Side-chain swaps in a minibinder for a bacterial prolyl 4-hydroxylase alpha subunit domain-containing protein

Target sequence: MMPLTSLSRTPDIFNSPDHEIQVLDDFLPSAGYYELADLISNEPLVYGSRSNPRTDPHGHWSRSFVQAGLMNLADVAVDLGLDDRLGPLMRAWEFLRDTQLANEVLIRCYLNGYTYGTDSYFHFDSQRPDEHTTVVYMNDYWDPDWGGETVFLDTHDEIVKSVLPKVNRAIIFPANVKHTARGVSRKCPVLRKTLIFKTRKRRSSNFERLSAFLRRAGAAKYGHKSGSLHDHLVRTFSLLEERRFDESVCFGGGLHSVYGTNAYGLAVLTFQDRAAVAEEFGSRAEELASLFAMLERPQTLESPRELTDQEAVVELRGGQTRSLPRDMFDDLRKVECANLTDQNELSRHTVLSAIWLTQRFDV

Starting binder sequence: MRKYKKYRLEFPDGSVAIQVGNELEVHYEKDGEPEIARYLVLSENFEKENFFIRIAKGLALLEGIKDVKDYKFSVS

All structures and binding changes described here were computed predictions, not experimental observations.

Design 1. With the starting sequence as the working design, methionine in place of the binder's Leu42 kept predicted affinity near baseline. Both residues at this loop position packed against target Leu357 and Gln359 and formed a backbone hydrogen bond with Leu357. That bond needs no particular side chain, and methionine presumably supplied similar nonpolar bulk. The working design kept leucine.

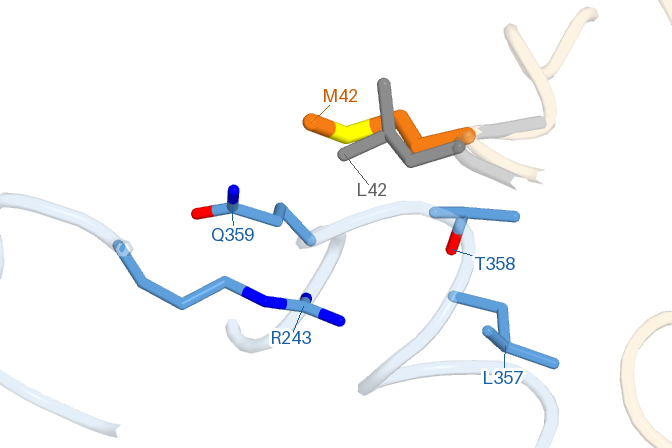
Methionine in place of Leu42 near target Leu357 and Gln359, with the old side chain gray, the new one orange and target residues blue. Only one of the repeated predictions is pictured each time, with dashes for its possible hydrogen bonds; the text goes by what most predictions agree on, which may be fewer bonds.

Design 2. Predicted binding with methionine in place of the binder's Phe51 was weaker. Phenylalanine, in the first helix, had rested against target Leu357, but the variant could not be placed confidently on the target. A flexible chain may cover that leucine less well than a broad, rigid ring. The swap was dropped.

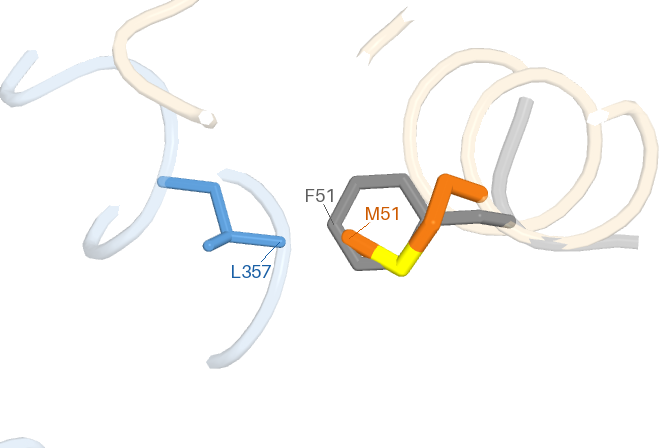
Methionine in place of Phe51, beside target Leu357.

Design 3. Isoleucine in place of the binder's Tyr39 pushed modelled binding downward. From the fourth strand, tyrosine had packed against target Thr358 and Arg360; with isoleucine, no reliable complex emerged. An aromatic face can lie along an arginine side chain, which the shorter, branched isoleucine probably could not match. Tyrosine stayed.

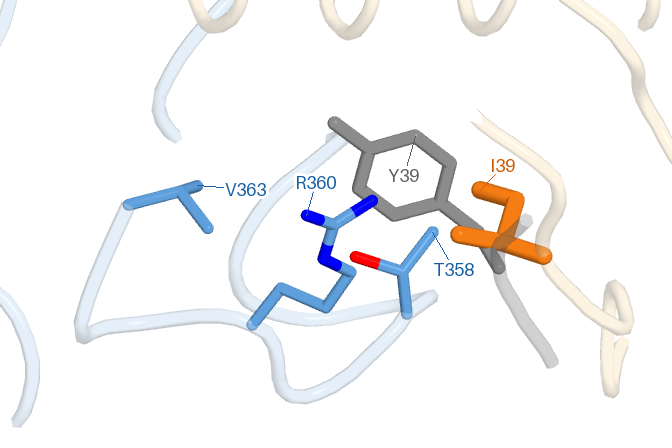
Isoleucine in place of Tyr39, with target Thr358, Arg360 and Val363.

Design 4. The joint effect of alanine in place of the binder's Gly58 and leucine in place of its Glu63 on predicted binding was negative. In the first helix, glycine had grazed target Thr350 and Ala354, and glutamate had brushed target Val363. The variant's placement was uncertain. Crowding at 58 or lost charge at 63 could have been responsible, and neither swap was kept.

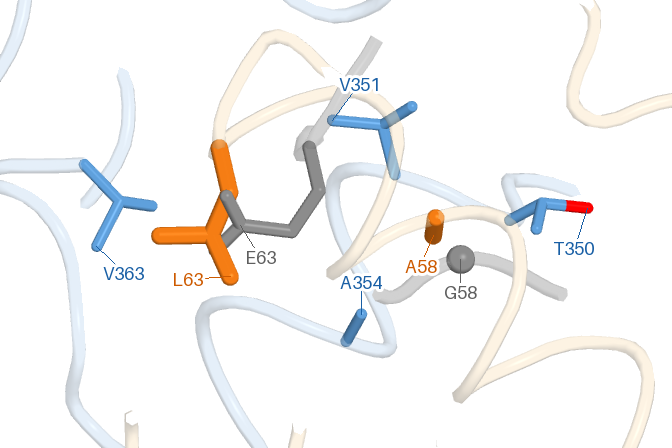
Alanine in place of Gly58 and leucine in place of Glu63, with target Thr350, Ala354 and Val363.

Design 5. Against the working design, glutamine in place of the binder's Gly58 lowered predicted affinity. No dependable binding geometry was found. This swap isolated position 58, suggesting that glycine's light contact with target Thr350 and Ala354 reflected a close approach with little room for a long side chain. Glycine was retained.

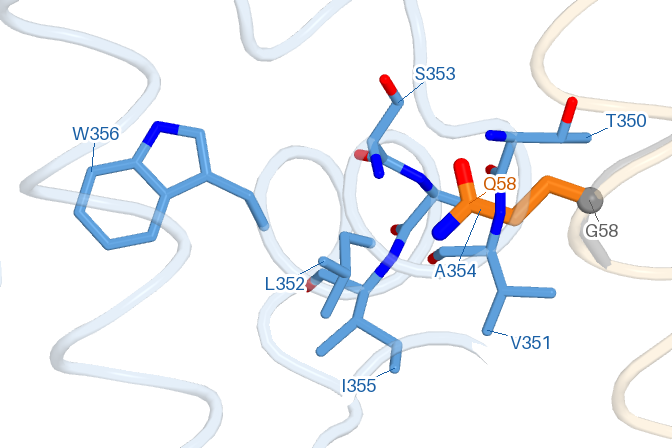
Glutamine in place of Gly58, overlaid on the earlier pose, with target Thr350 through Trp356.

Design 6. Computed binding with tryptophan in place of the binder's Phe51 was about the same. The larger ring packed against target Leu357 just as phenylalanine had. Taken with the methionine result, this suggested that an aromatic face mattered here, while extra size added nothing. Phenylalanine remained.

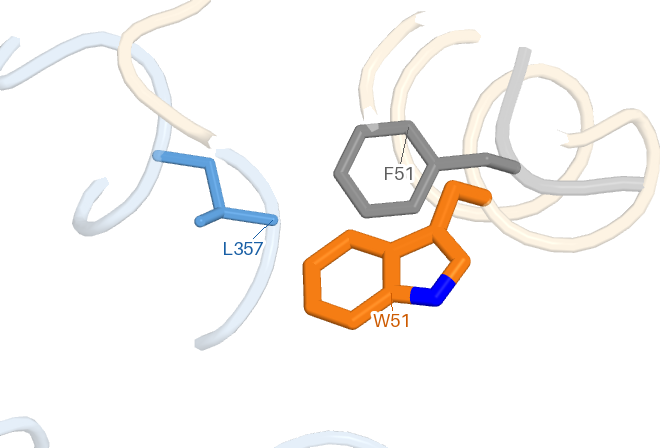
Tryptophan in place of Phe51, beside target Leu357.

Design 7. Arginine in place of the binder's Tyr39 drove predicted binding down. The ring that had lain against target Thr358 and Arg360 was gone, and the complex could not be modelled with confidence. Like isoleucine, arginine lacks an aromatic ring, and its positive charge may also have repelled Arg360. It was discarded.

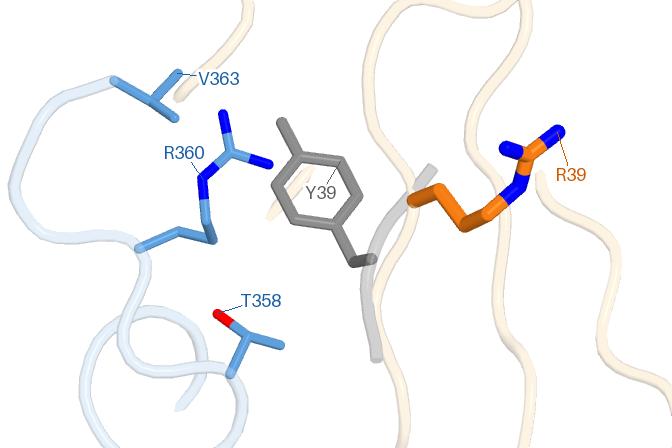
Arginine in place of Tyr39, overlaid on the earlier pose, with target Thr358, Arg360 and Val363.

Design 8. Together, glutamine in place of the binder's Tyr39 and serine in place of its Ile55 had a negative effect on modelled binding. Isoleucine, in the first helix, had packed against target Ser353 and Leu357, and tyrosine against target Thr358 and Arg360. No convincing arrangement survived. Both swaps put smaller polar groups at packing positions, so either could explain the loss, and both were set aside.

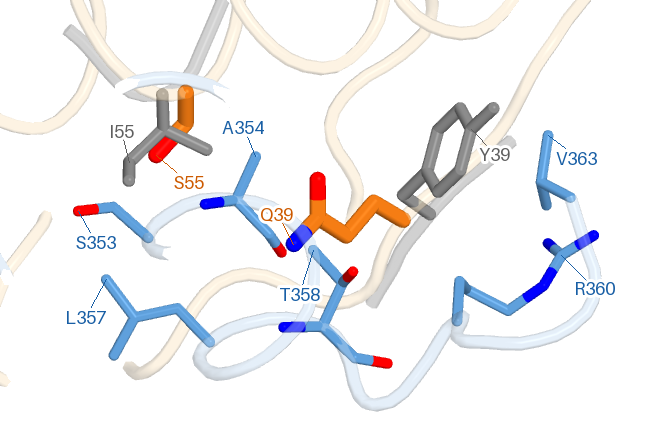
Glutamine in place of Tyr39 and serine in place of Ile55, overlaid on the earlier pose, with target Ser353, Leu357, Thr358 and Arg360.

Design 9. Relative to the working design, asparagine in place of the binder's Leu59 reduced predicted affinity. This first-helix leucine had sat against target Ala354 and Thr358, whereas the variant had no well-defined position on the target. Those residues offer methyl groups, probably a poor setting for an amide that needs hydrogen-bond partners. Leucine was kept.

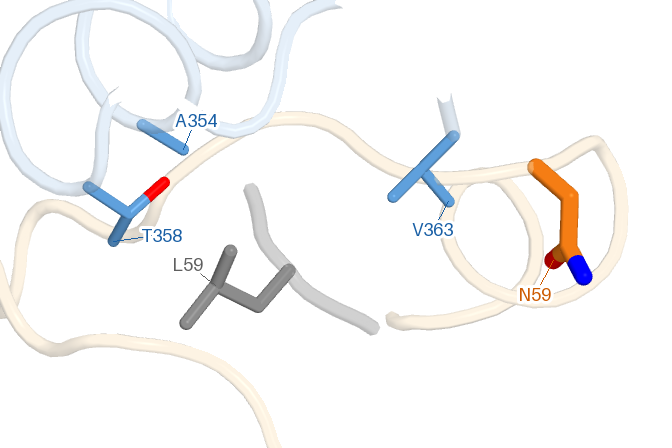
Asparagine in place of Leu59, overlaid on the earlier pose, with target Ala354, Thr358 and Val363.

Design 10. With aspartate in place of the binder's Phe51 and phenylalanine in place of its Arg54, predicted binding was weaker. Phe51 had covered target Leu357, and Arg54, a helical turn away, had leaned on target Ser347. The new complex was too uncertain to interpret. Trading a ring for a charge beside leucine was a plausible cause, although the swaps were not separated. Neither was adopted.

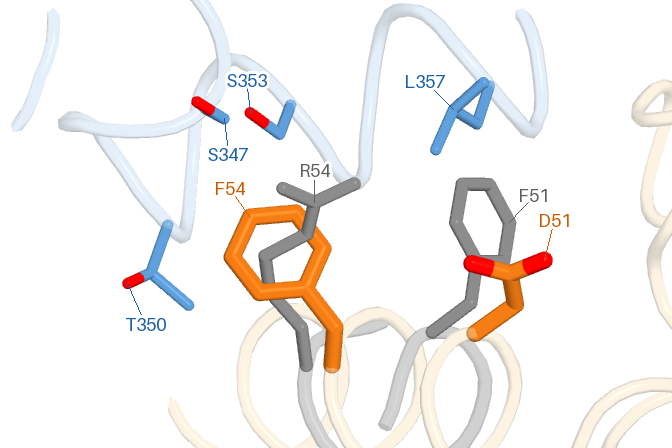
Aspartate in place of Phe51 and phenylalanine in place of Arg54, with target Ser347, Thr350, Ser353 and Leu357.

Design 11. Asparagine in place of the binder's Gly58, combined with leucine in place of its Glu63, pushed computed binding downward. The original residues had only skimmed target Thr350, Ala354 and Val363, yet the variant found no trustworthy fit. This was consistent with limited room at 58, but the leucine's own effect remained unknown. The working design was unchanged.

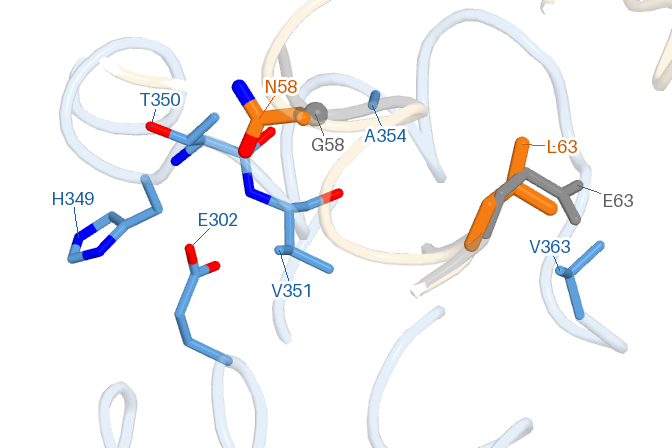
Asparagine in place of Gly58 and leucine in place of Glu63, overlaid on the earlier pose, with target Thr350, Ala354 and Val363.

Design 12. The effect of histidine in place of the binder's Leu40 and arginine in place of its Ile55 on predicted binding was negative. Leu40, in the fourth strand, had lightly touched target Leu357 and Thr358, while Ile55 had packed against target Ser353 and Leu357. The variant could not be positioned reliably. Either swap may have made the surroundings of Leu357 too polar, and both were dropped.

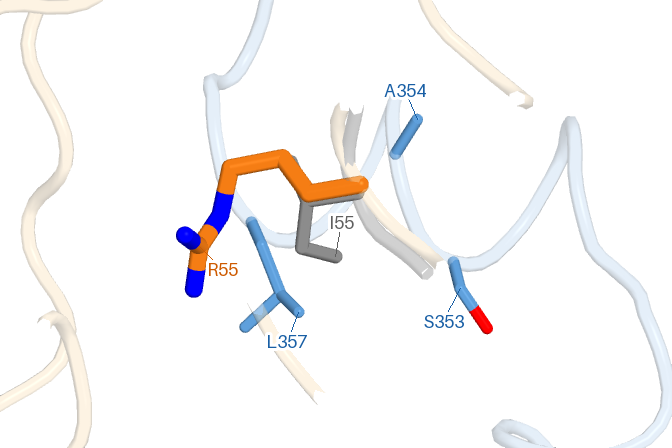
Arginine in place of Ile55, overlaid on the earlier pose, with target Ser353, Ala354 and Leu357.

Design 13. Compared with the working design, tryptophan in place of the binder's Arg38 lowered modelled affinity. This fourth-strand arginine had made only glancing contact with target Arg360, and the variant's binding mode was unresolved. So slight a contact did not explain the loss. Arginine stayed.

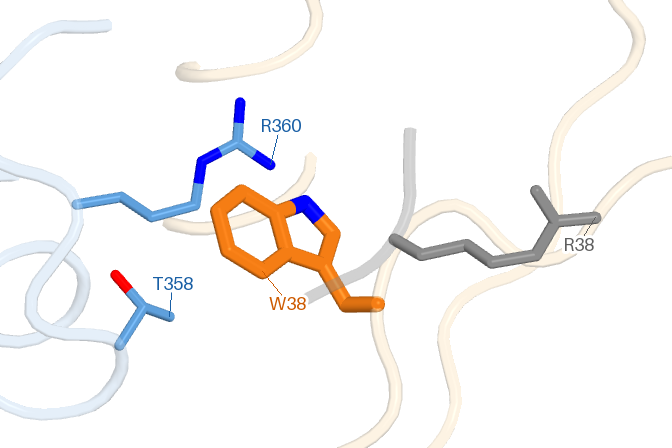
Tryptophan in place of Arg38, with target Thr358 and Arg360.

Design 14. Predicted binding with histidine in place of the binder's Arg54 and aspartate in place of its Lys69 was stronger. Arginine had simply packed against target Ser347. Histidine hydrogen-bonded to that residue's backbone and to target Ser353, and packed against target Thr350. Its compact ring, able to donate and accept hydrogen bonds, seemed suited to this polar patch. Loop position 69 made no steady target contact before or after. The contacts thus pointed to histidine, but neither swap was tested alone. Both entered the working design.

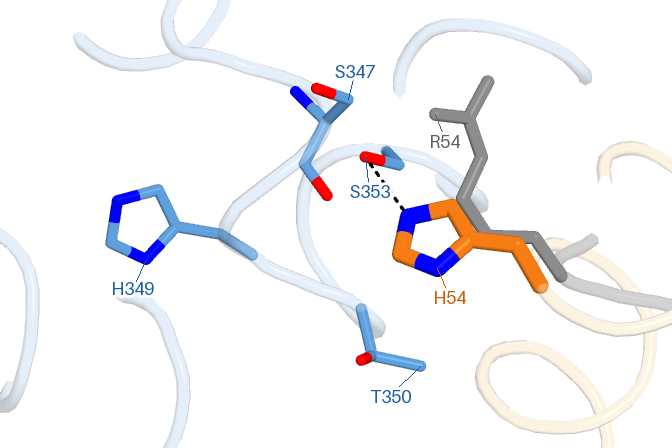
Histidine in place of Arg54, with target Ser347, His349, Thr350 and Ser353.

Design 15. Aspartate in place of the binder's Ser43 pushed predicted binding sharply upward from the new working design. Both residues at this loop position merely grazed target Leu357, so local contacts did not explain the gain. Elsewhere, binder Arg38 gained a backbone hydrogen bond with target Phe361 and packed against target Phe361 and Val363. Aspartate may have steadied the loop and helped the preceding strand align with the target. The swap was kept.

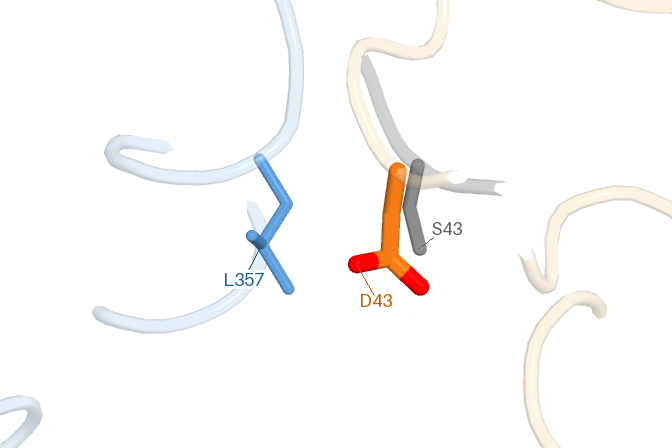
Aspartate in place of Ser43, beside target Leu357.

The best design overall carried His54, Asp69 and Asp43, and was predicted to bind far better than the start, with a confidently modelled interface.

Final binder sequence: MRKYKKYRLEFPDGSVAIQVGNELEVHYEKDGEPEIARYLVLDENFEKENFFIHIAKGLALLEGIKDVDDYKFSVS

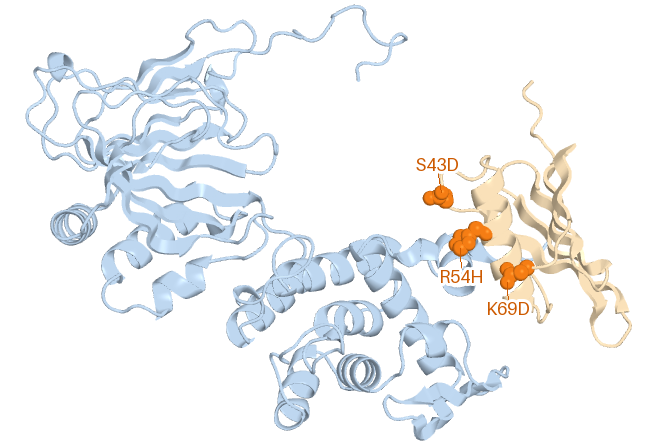
The final complex, with the target pale blue, the binder pale orange and side chains that differ from the start as orange spheres.

For this target, the predictions favored a binder that paired a strand with one target segment and laid a helix against the neighboring one. Binder Arg38, Leu40 and Leu42 made backbone hydrogen bonds with target Phe361, Gln359 and Leu357, respectively. Along this edge, tyrosine was preferred at binder position 39, leucine or methionine served at 42, and aspartate was favored at 43.

In the binder's helix, the predictions favored an aromatic ring at 51 against target Leu357 and glycine at 58. Nonpolar Ile55, Leu59, Leu61 and Leu62 covered the target surface from Val351 to Thr358, though the last two were never varied. Binder His54, introduced with Asp69, supplied hydrogen bonds to target Ser347 and Ser353, and binder Glu63 formed a salt bridge with target Arg360 in the final model. The binder changes to avoid, according to the predictions, were losing the rings at 39 or 51, tryptophan at 38, added bulk at 58, and polar residues at 59 or, less certainly, 55.